The target was a calcineurin-like phosphoesterase superfamily protein from Rhodovibrio.

Target sequence: MPETFLIADLHFGHANILRYETTNRPFPDVATHDATLIARWNARVGPRDTVWVLGDFAWSPAAAKAALRALQGRIQLVMGDHDRRWLGGDGLGFDAVAEVHGAVKIAKDTLLTHVPAILGPKYARNIHGHTHSRAVGDGAHVCVSVEHTGLAPLTWAEVQARFQEDGRGANSAPS

Starting nanobody, numbered sequentially along the chain: EVQLVESGGGLVQAGGSLRLSCVASGINIDTNGMAWYRQPPGNERDWVATIIRALIMYADSVKGRFTVSRDNAKNTLYLQMNSLEPEDTATYYCWDALYDIWGQGTLVTVSS

Backbone model:
Amino acid sequence: MPETFLIADLHFGHANILRYETTNRPFPDVATHDATLIARWNARVGPRDTVWVLGDFAWSPAAAKAALRALQGRIQLVMGDHDRRWLGGDGLGFDAVAEVHGAVKIAKDTLLTHVPAILGPKYARNIHGHTHSRAVGDGAHVCVSVEHTGLAPLTWAEVQARFQEDGRGANSAPS
Amino acid sequence: EVQLVESGGGLVQAGGSLRLSCVASGINIDTNGMAWYRQPPGNERDWVATIIRALIMYADSVKGRFTVSRDNAKNTLYLQMNSLEPEDTATYYCWDALYDIWGQGTLVTVSS
Repeated sequence: MPETFLIADLHFGHANILRYETTNRPFPDVATHDATLIARWNARVGPRDTVWVLGDFAWSPAAAKAALRALQGRIQLVMGDHDRRWLGGDGLGFDAVAEVHGAVKIAKDTLLTHVPAILGPKYARNIHGHTHSRAVGDGAHVCVSVEHTGLAPLTWAEVQARFQEDGRGANSAPS
Repeated sequence: EVQLVESGGGLVQAGGSLRLSCVASGINIDTNGMAWYRQPPGNERDWVATIIRALIMYADSVKGRFTVSRDNAKNTLYLQMNSLEPEDTATYYCWDALYDIWGQGTLVTVSS
């Protein structure tokens, strides 16, 4: 049966990310970086699966085109800071991916966003990207930036398990 | 066990051609990211070409002269190198992006 995956902050084509995230993206160049991320995605994601990308997919239209030709699955994008750099440019319209969103309610009580959200009374959980290696779970927030996912998409079940682990941790901040 | 074995290197005169092969075992190369790199004598390893599903990309220095391809039935990656120049002299490696596995390399020497 088709699976749903989540990931954020792939940064395809972004050579300078390798200077900012040296520990979690230990690659000698952007070609090696991009190929590794694509390979790990395709090892988990089949052609009928859906992947929610929670922003910052690619640095340029050329990088986005290359990645979209190589990645398997149906991509649903929540826009991040850098996605304006490629979406709408060089012939890539909103139909370059299956869906484009600002923020999305998924399941009964979960909000998908690029940046971490302050949760109101209608939402118990937030899945997000943006904070890269700085993110710390708190029972209500899970960051799926590739720095936290092993450079591969996580299944919905794996993300739910992260909420449970973080919410039960001895070092949880007041929530 | 995953192995990559390159072959087809050798001595060739400038302007000549060579075809390198990389035979993979223990993995399926048809959906994996595969690439060619080269290491010139006394220099760092440089990216040459990538093939992942329908995506094929080349370094600027080899565009129009080199062609990467694969034969899924033989589980083999190829690099066709035409119009060789002395600057193409290097040890050539194939690489599997999923497992981060390299072959032993095959030496290509291009004489003037």

All structures were computed, and every effect came from comparing predicted interfaces rather than from measurement.

In the first candidate, binder leucine 98 to alanine, the predicted interaction with the target was greatly weakened. Leu98, in CDR3, had rested against Ala39, Arg40 and Ala43 on a target helix. A methyl group probably could not span that patch, and no reliable complex emerged.

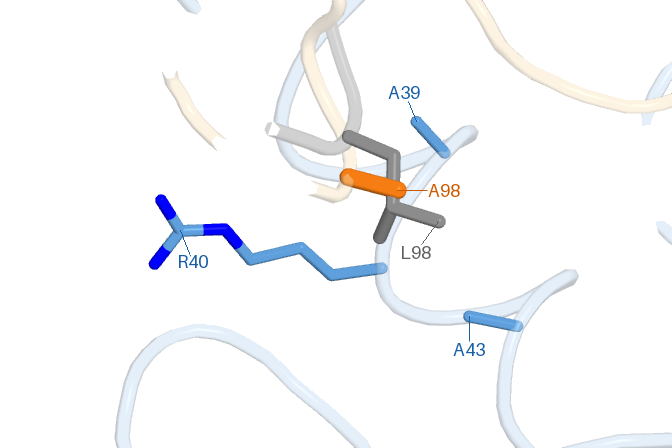
Leucine 98 to alanine near target Ala39, Arg40 and Ala43, with the old side chain gray, the new one orange and target residues blue. These views use one predicted model apiece and draw its polar contacts as dashes; the text goes by what most predictions agree on, which may be fewer bonds.

Introducing alanine 97 to glycine into the binder sharply decreased its predicted affinity. Ala97 had touched target Ala35, whereas the glycine variant could not be placed with confidence. Glycine removes the methyl group and loosens the backbone, and either change may have unsettled CDR3.

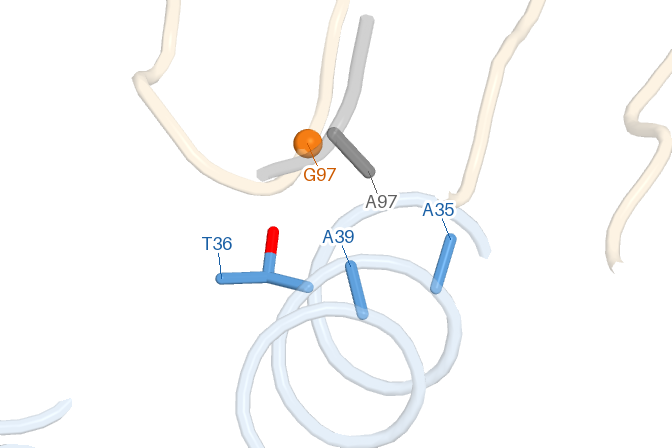
Alanine 97 to glycine near target Ala35, Thr36 and Ala39.

Glycine 33 to methionine, in CDR1, seemed to hurt predicted binding severely. Gly33 had only grazed target Ala39, and with methionine the binding mode became uncertain. The gap beside the helix probably had no room for a long side chain.

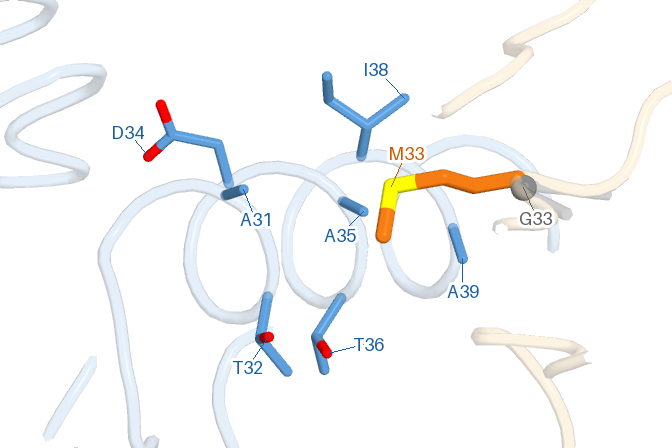
Glycine 33 to methionine, laid onto the earlier pose, near target Ala35, Ile38 and Ala39.

The leucine 55 to phenylalanine candidate might well bind far less tightly than the running best, according to the model. The ring met target Ala66 and Ala70, as leucine had, but binder Ile52 lost its contact with Ala70. The added bulk may have displaced this neighbor in CDR2.

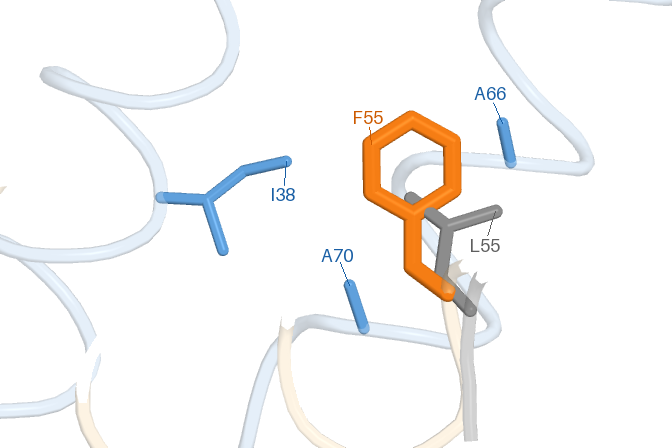
Leucine 55 to phenylalanine near target Ile38, Ala66 and Ala70.

In the arginine 53 to glutamine variant, the modelled interaction was much weaker. Arg53, in CDR2, had hydrogen-bonded to the backbone of target Ala70 and Leu71 and leaned on Gln72. Glutamine yielded no dependable complex, perhaps because it lacks the reach, broad surface and charge that suit arginine to backbone carbonyls at a helix end.

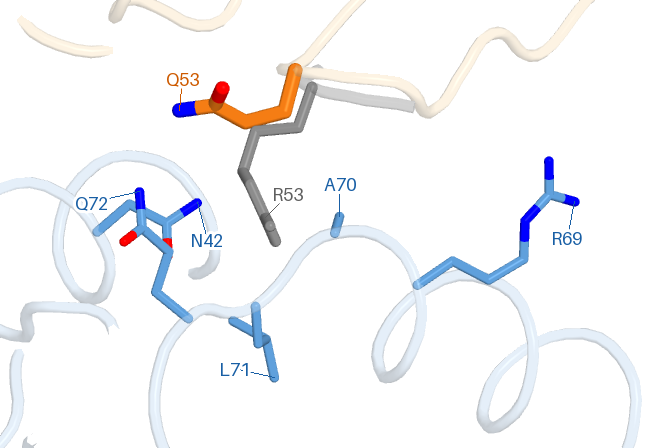
Arginine 53 to glutamine near target Ala70, Leu71 and Gln72.

Introducing leucine 55 to isoleucine together with alanine 97 to isoleucine greatly decreased the expected affinity. The original residues had covered target Ala66 and Ala70, and Ala35, respectively, but the variant found no convincing orientation. Branching close to the backbone may have fitted poorly at either site.

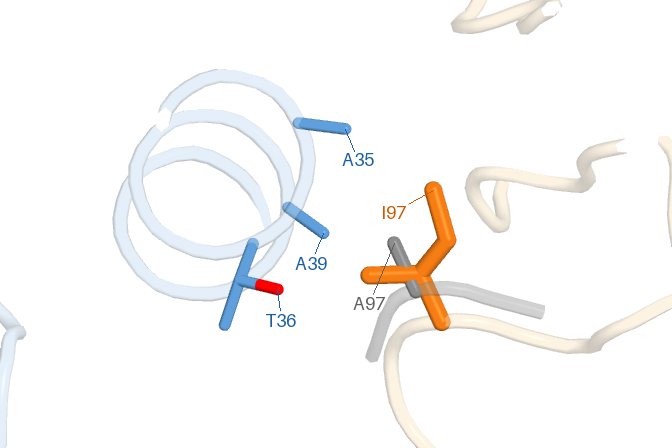
Alanine 97 to isoleucine near target Ala35, Thr36 and Ala39.

Tyrosine 99 to asparagine, in CDR3, seemed to help predicted binding, and this candidate became the running best. Neither residue made a lasting contact with the target, so the contacts did not explain the gain.

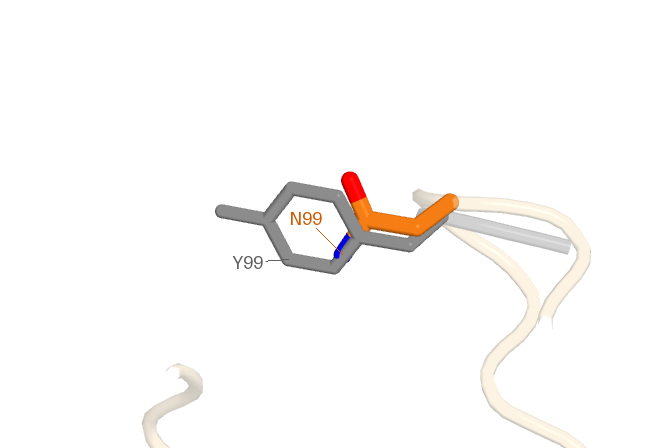
Tyrosine 99 to asparagine, with no target residue close enough to be drawn.

A candidate combining isoleucine 52 to tryptophan and arginine 53 to isoleucine was predicted to bind far less tightly than the running best. Ile52 had nestled among target Ala35, Ile38 and Ala70, next to the hydrogen bonds of Arg53. No credible complex remained, which could reflect crowding by the indole ring, loss of those bonds, or both.

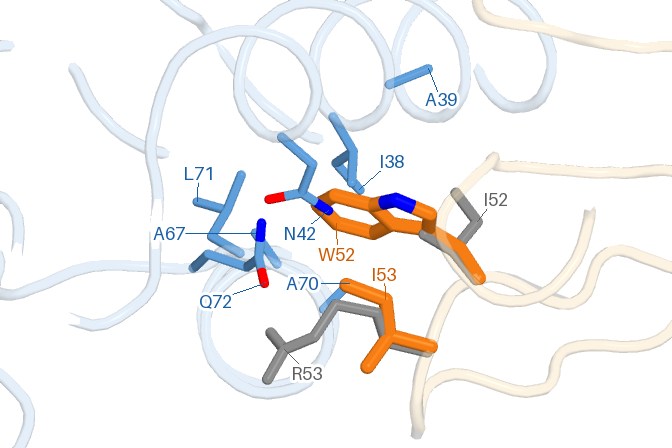
Isoleucine 52 to tryptophan and arginine 53 to isoleucine, laid onto the earlier pose, near target Ile38, Ala70, Leu71 and Gln72.

In the alanine 97 to leucine variant, the computed interaction was greatly weakened. The small contact with target Ala35 gave way to an ill-defined binding mode. As glycine had also fared badly, the position appeared to need a side chain, but a compact one.

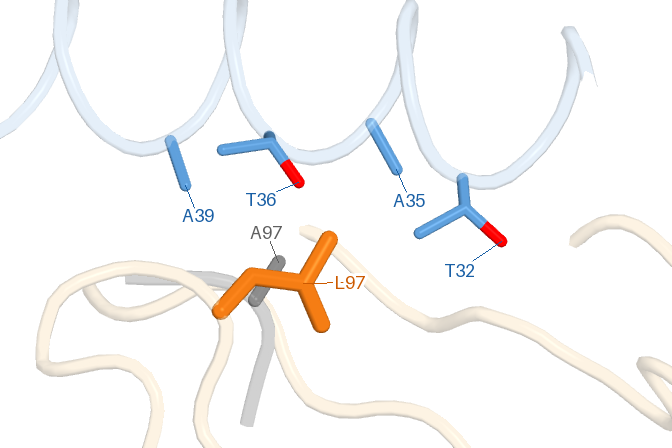
Alanine 97 to leucine near target Thr32, Ala35, Thr36 and Ala39.

Introducing methionine 34 to leucine and aspartate 100 to glutamine increased the predicted affinity, and both were carried forward. Position 34, in CDR1, had no persistent target contact before or after. In CDR3, the longer, neutral Gln100 formed a hydrogen bond to target Thr36 that aspartate had not made. The backbone of binder Thr31 also gained one to target Asn42. These bonds plausibly helped, although neither substitution was tested separately.

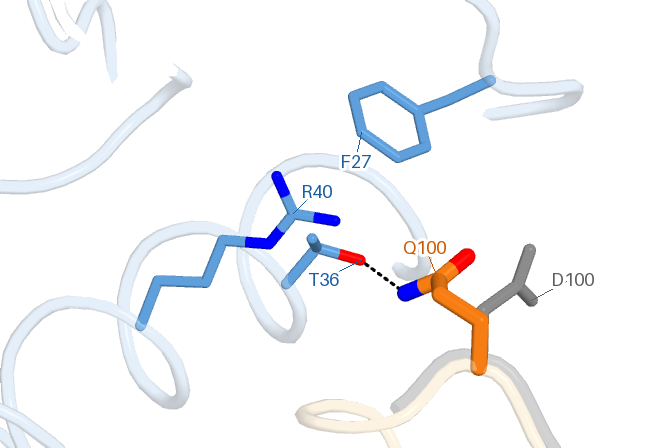
Aspartate 100 to glutamine near target Phe27, Thr36 and Arg40.

Alanine 97 to proline seemed to help modelled binding and joined the running best. Proline kept the contact with target Ala35 and added Ala39, while binder Trp95 let go of Ala35. Binder Thr31 now touched target Gln72, and binder Ala54 gained a hydrogen bond linking its backbone to that of target Arg69. The compact ring probably filled the shallow space while steadying CDR3.

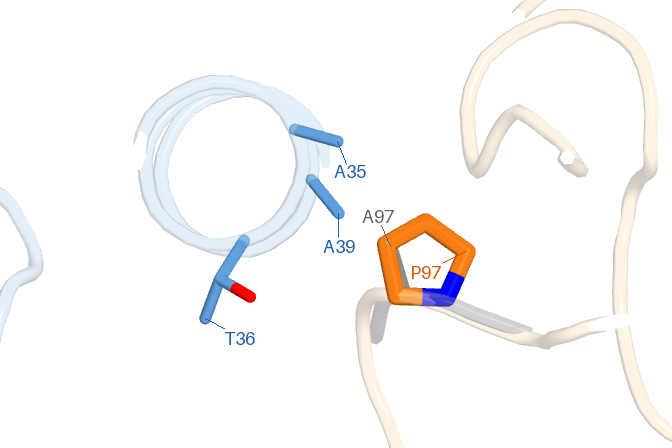
Alanine 97 to proline near target Ala35, Thr36 and Ala39.

Taken alone, leucine 98 to phenylalanine gave a candidate expected to bind about as tightly as the running best, and it was not retained. Both side chains covered target Ala39, Arg40 and Ala43. Given the earlier loss with alanine, this patch seemed to need a sizeable hydrophobic group, whether aliphatic or aromatic.

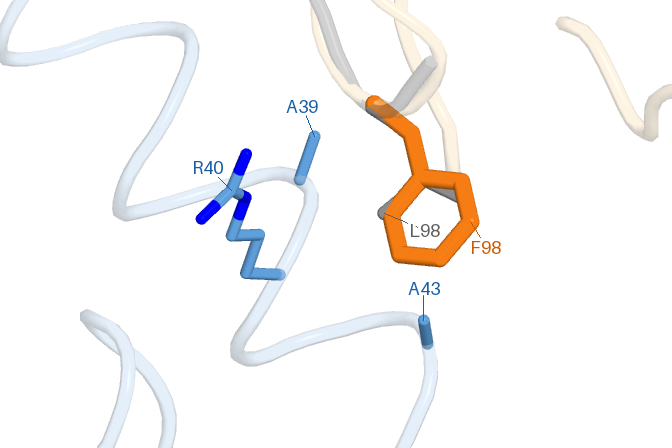
Leucine 98 to phenylalanine near target Ala39, Arg40 and Ala43.

In the variant with asparagine 32 to alanine and threonine 50 to proline, the predicted interaction was much weaker. Position 32, in CDR1, still just brushed target Ala39, while position 50, in CDR2, lost its faint touch on Ala35. Binder Thr31 left target Gln72, binder Ala54 lost its packing and backbone-to-backbone bond with target Arg69, and binder Asp46 came near the like-charged target Asp29. Such scattered changes suggested a shifted fit, for which either substitution could have been responsible.

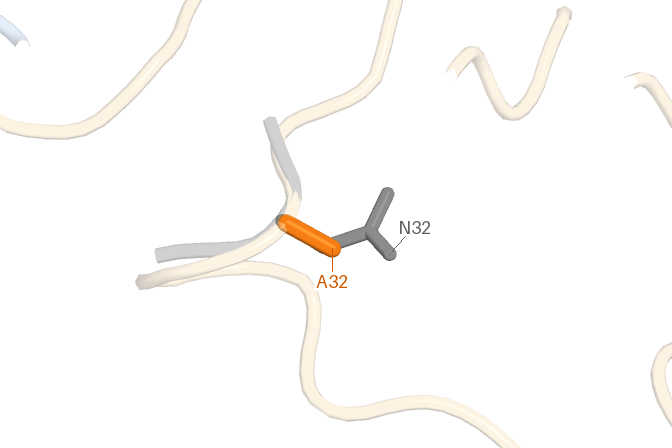
Asparagine 32 to alanine, with no target residue close enough to be drawn.

Introducing isoleucine 52 to leucine sharply decreased the computed affinity. Leucine kept target Ala35 and Ile38 but no longer reached Ala70. Binder Thr31 lost its contacts with target Asn42 and Gln72, and the backbone-to-backbone bond between binder Ala54 and target Arg69 disappeared. Since the two side chains are isomers, shape evidently mattered here as well as hydrophobicity.

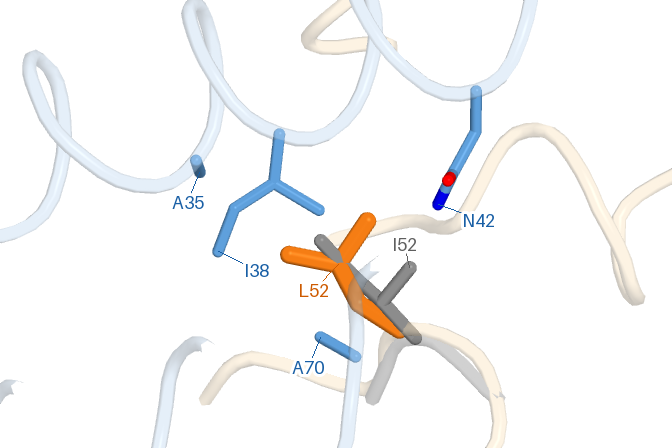
Isoleucine 52 to leucine near target Ala35, Ile38, Asn42 and Ala70.

Isoleucine 52 to alanine, paired with alanine 54 to serine, seemed to hurt predicted binding severely. Ala52 lost target Ala35 and only skimmed Ile38, Arg69 and Ala70. Ser54 still hydrogen-bonded to target Arg69 but no longer packed against it. An underfilled hydrophobic site was a plausible cause, though serine may have contributed.

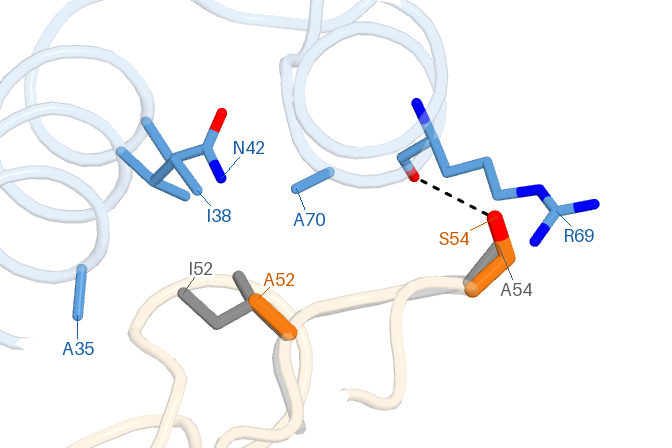
Isoleucine 52 to alanine and alanine 54 to serine near target Ala35, Ile38, Arg69 and Ala70.

By prediction, the proline 97 to leucine candidate might well bind far less tightly than the running best. Proline had fitted against target Ala35 and Ala39, whereas leucine again left the complex unresolved, consistent with limited space beside the helix.

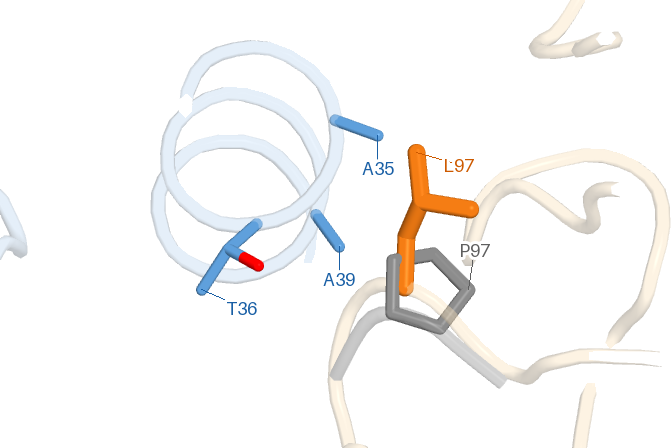
Proline 97 to leucine, laid onto the earlier pose, near target Ala35, Thr36 and Ala39.

In the variant with threonine 31 to proline and leucine 98 to phenylalanine, the modelled interaction was greatly weakened. Position 31, in CDR1, lost its backbone hydrogen bond to target Asn42 and most of its contact with Gln72. Phe98 kept target Ala39 and Ala43 but not Arg40. Because Phe98 alone had made little difference, the likelier cause was proline, which restricts the backbone and has no amide hydrogen to donate.

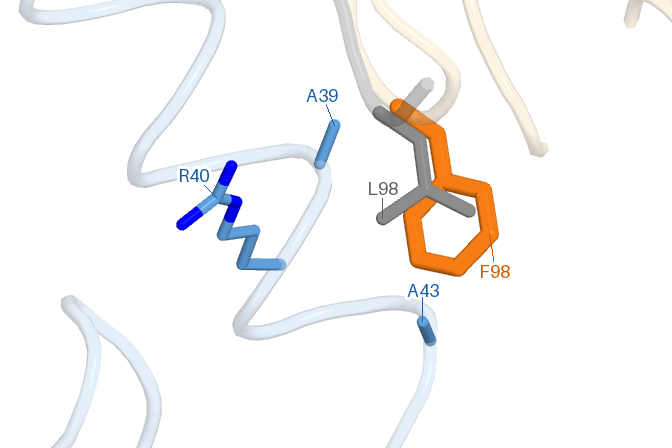
Leucine 98 to phenylalanine, as part of the double substitution, near target Ala39, Arg40 and Ala43.

Introducing arginine 53 to phenylalanine decreased the predicted affinity, and it was not kept. The ring preserved the packing against target Ala70 and Gln72 but could not hydrogen-bond to the backbone of Ala70 and Leu71. That retained packing may explain why the loss was milder than the earlier one with glutamine.

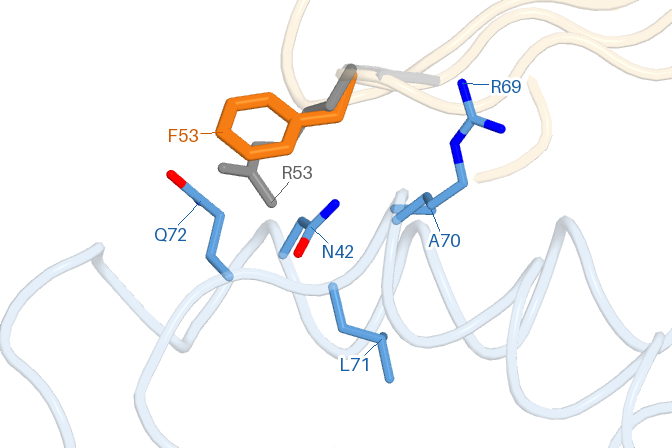
Arginine 53 to phenylalanine near target Ala70, Leu71 and Gln72.

The best design overall carried methionine 34 to leucine, alanine 97 to proline, tyrosine 99 to asparagine and aspartate 100 to glutamine. Its interface was modelled with confidence, and it was predicted to bind far better than the starting nanobody.

Final sequence: EVQLVESGGGLVQAGGSLRLSCVASGINIDTNGLAWYRQPPGNERDWVATIIRALIMYADSVKGRFTVSRDNAKNTLYLQMNSLEPEDTATYYCWDPLNQIWGQGTLVTVSS

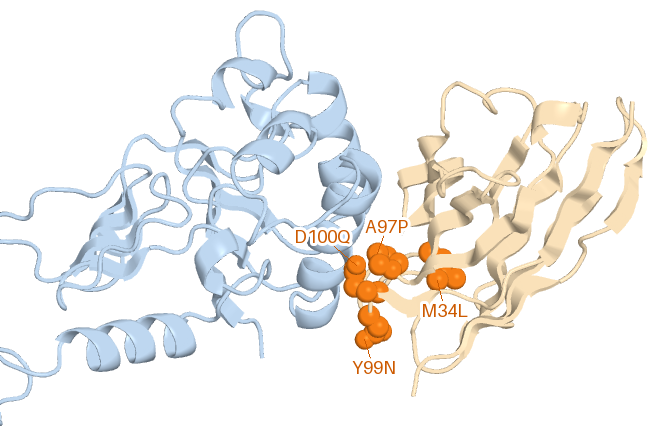
The whole final complex, with the target pale blue, the binder pale orange and the side chains that differ from the start as orange spheres.

The predictions favored a binder closely fitted to two alanine-rich target helices. In CDR3, this meant a compact residue at 97, preferably proline, against target Ala35 and Ala39, and leucine or phenylalanine at 98 over Ala39, Arg40 and Ala43. In CDR2, it meant isoleucine at 52 among target Ala35, Ile38 and Ala70, leucine at 55 against Ala66, Arg69 and Ala70, and arginine at 53 to bond with the backbone of Ala70 and Leu71.

Around this core, the favored design made hydrogen bonds from binder Thr31, Tyr37, Ala54 and Gln100 to target Asn42, Thr32, Arg69 and Thr36, respectively. Binder Trp47 and Trp95 lay against target Ala31 and Thr32, although neither they nor Tyr37 were varied. Asparagine was preferred to tyrosine at 99 despite making no stable contact.

The predictions disfavored added bulk at binder positions 33 and 55, glycine or leucine at 97, alanine at 98, glutamine or phenylalanine at 53, and probably proline at 31. At 52, even a change in branching was poorly tolerated.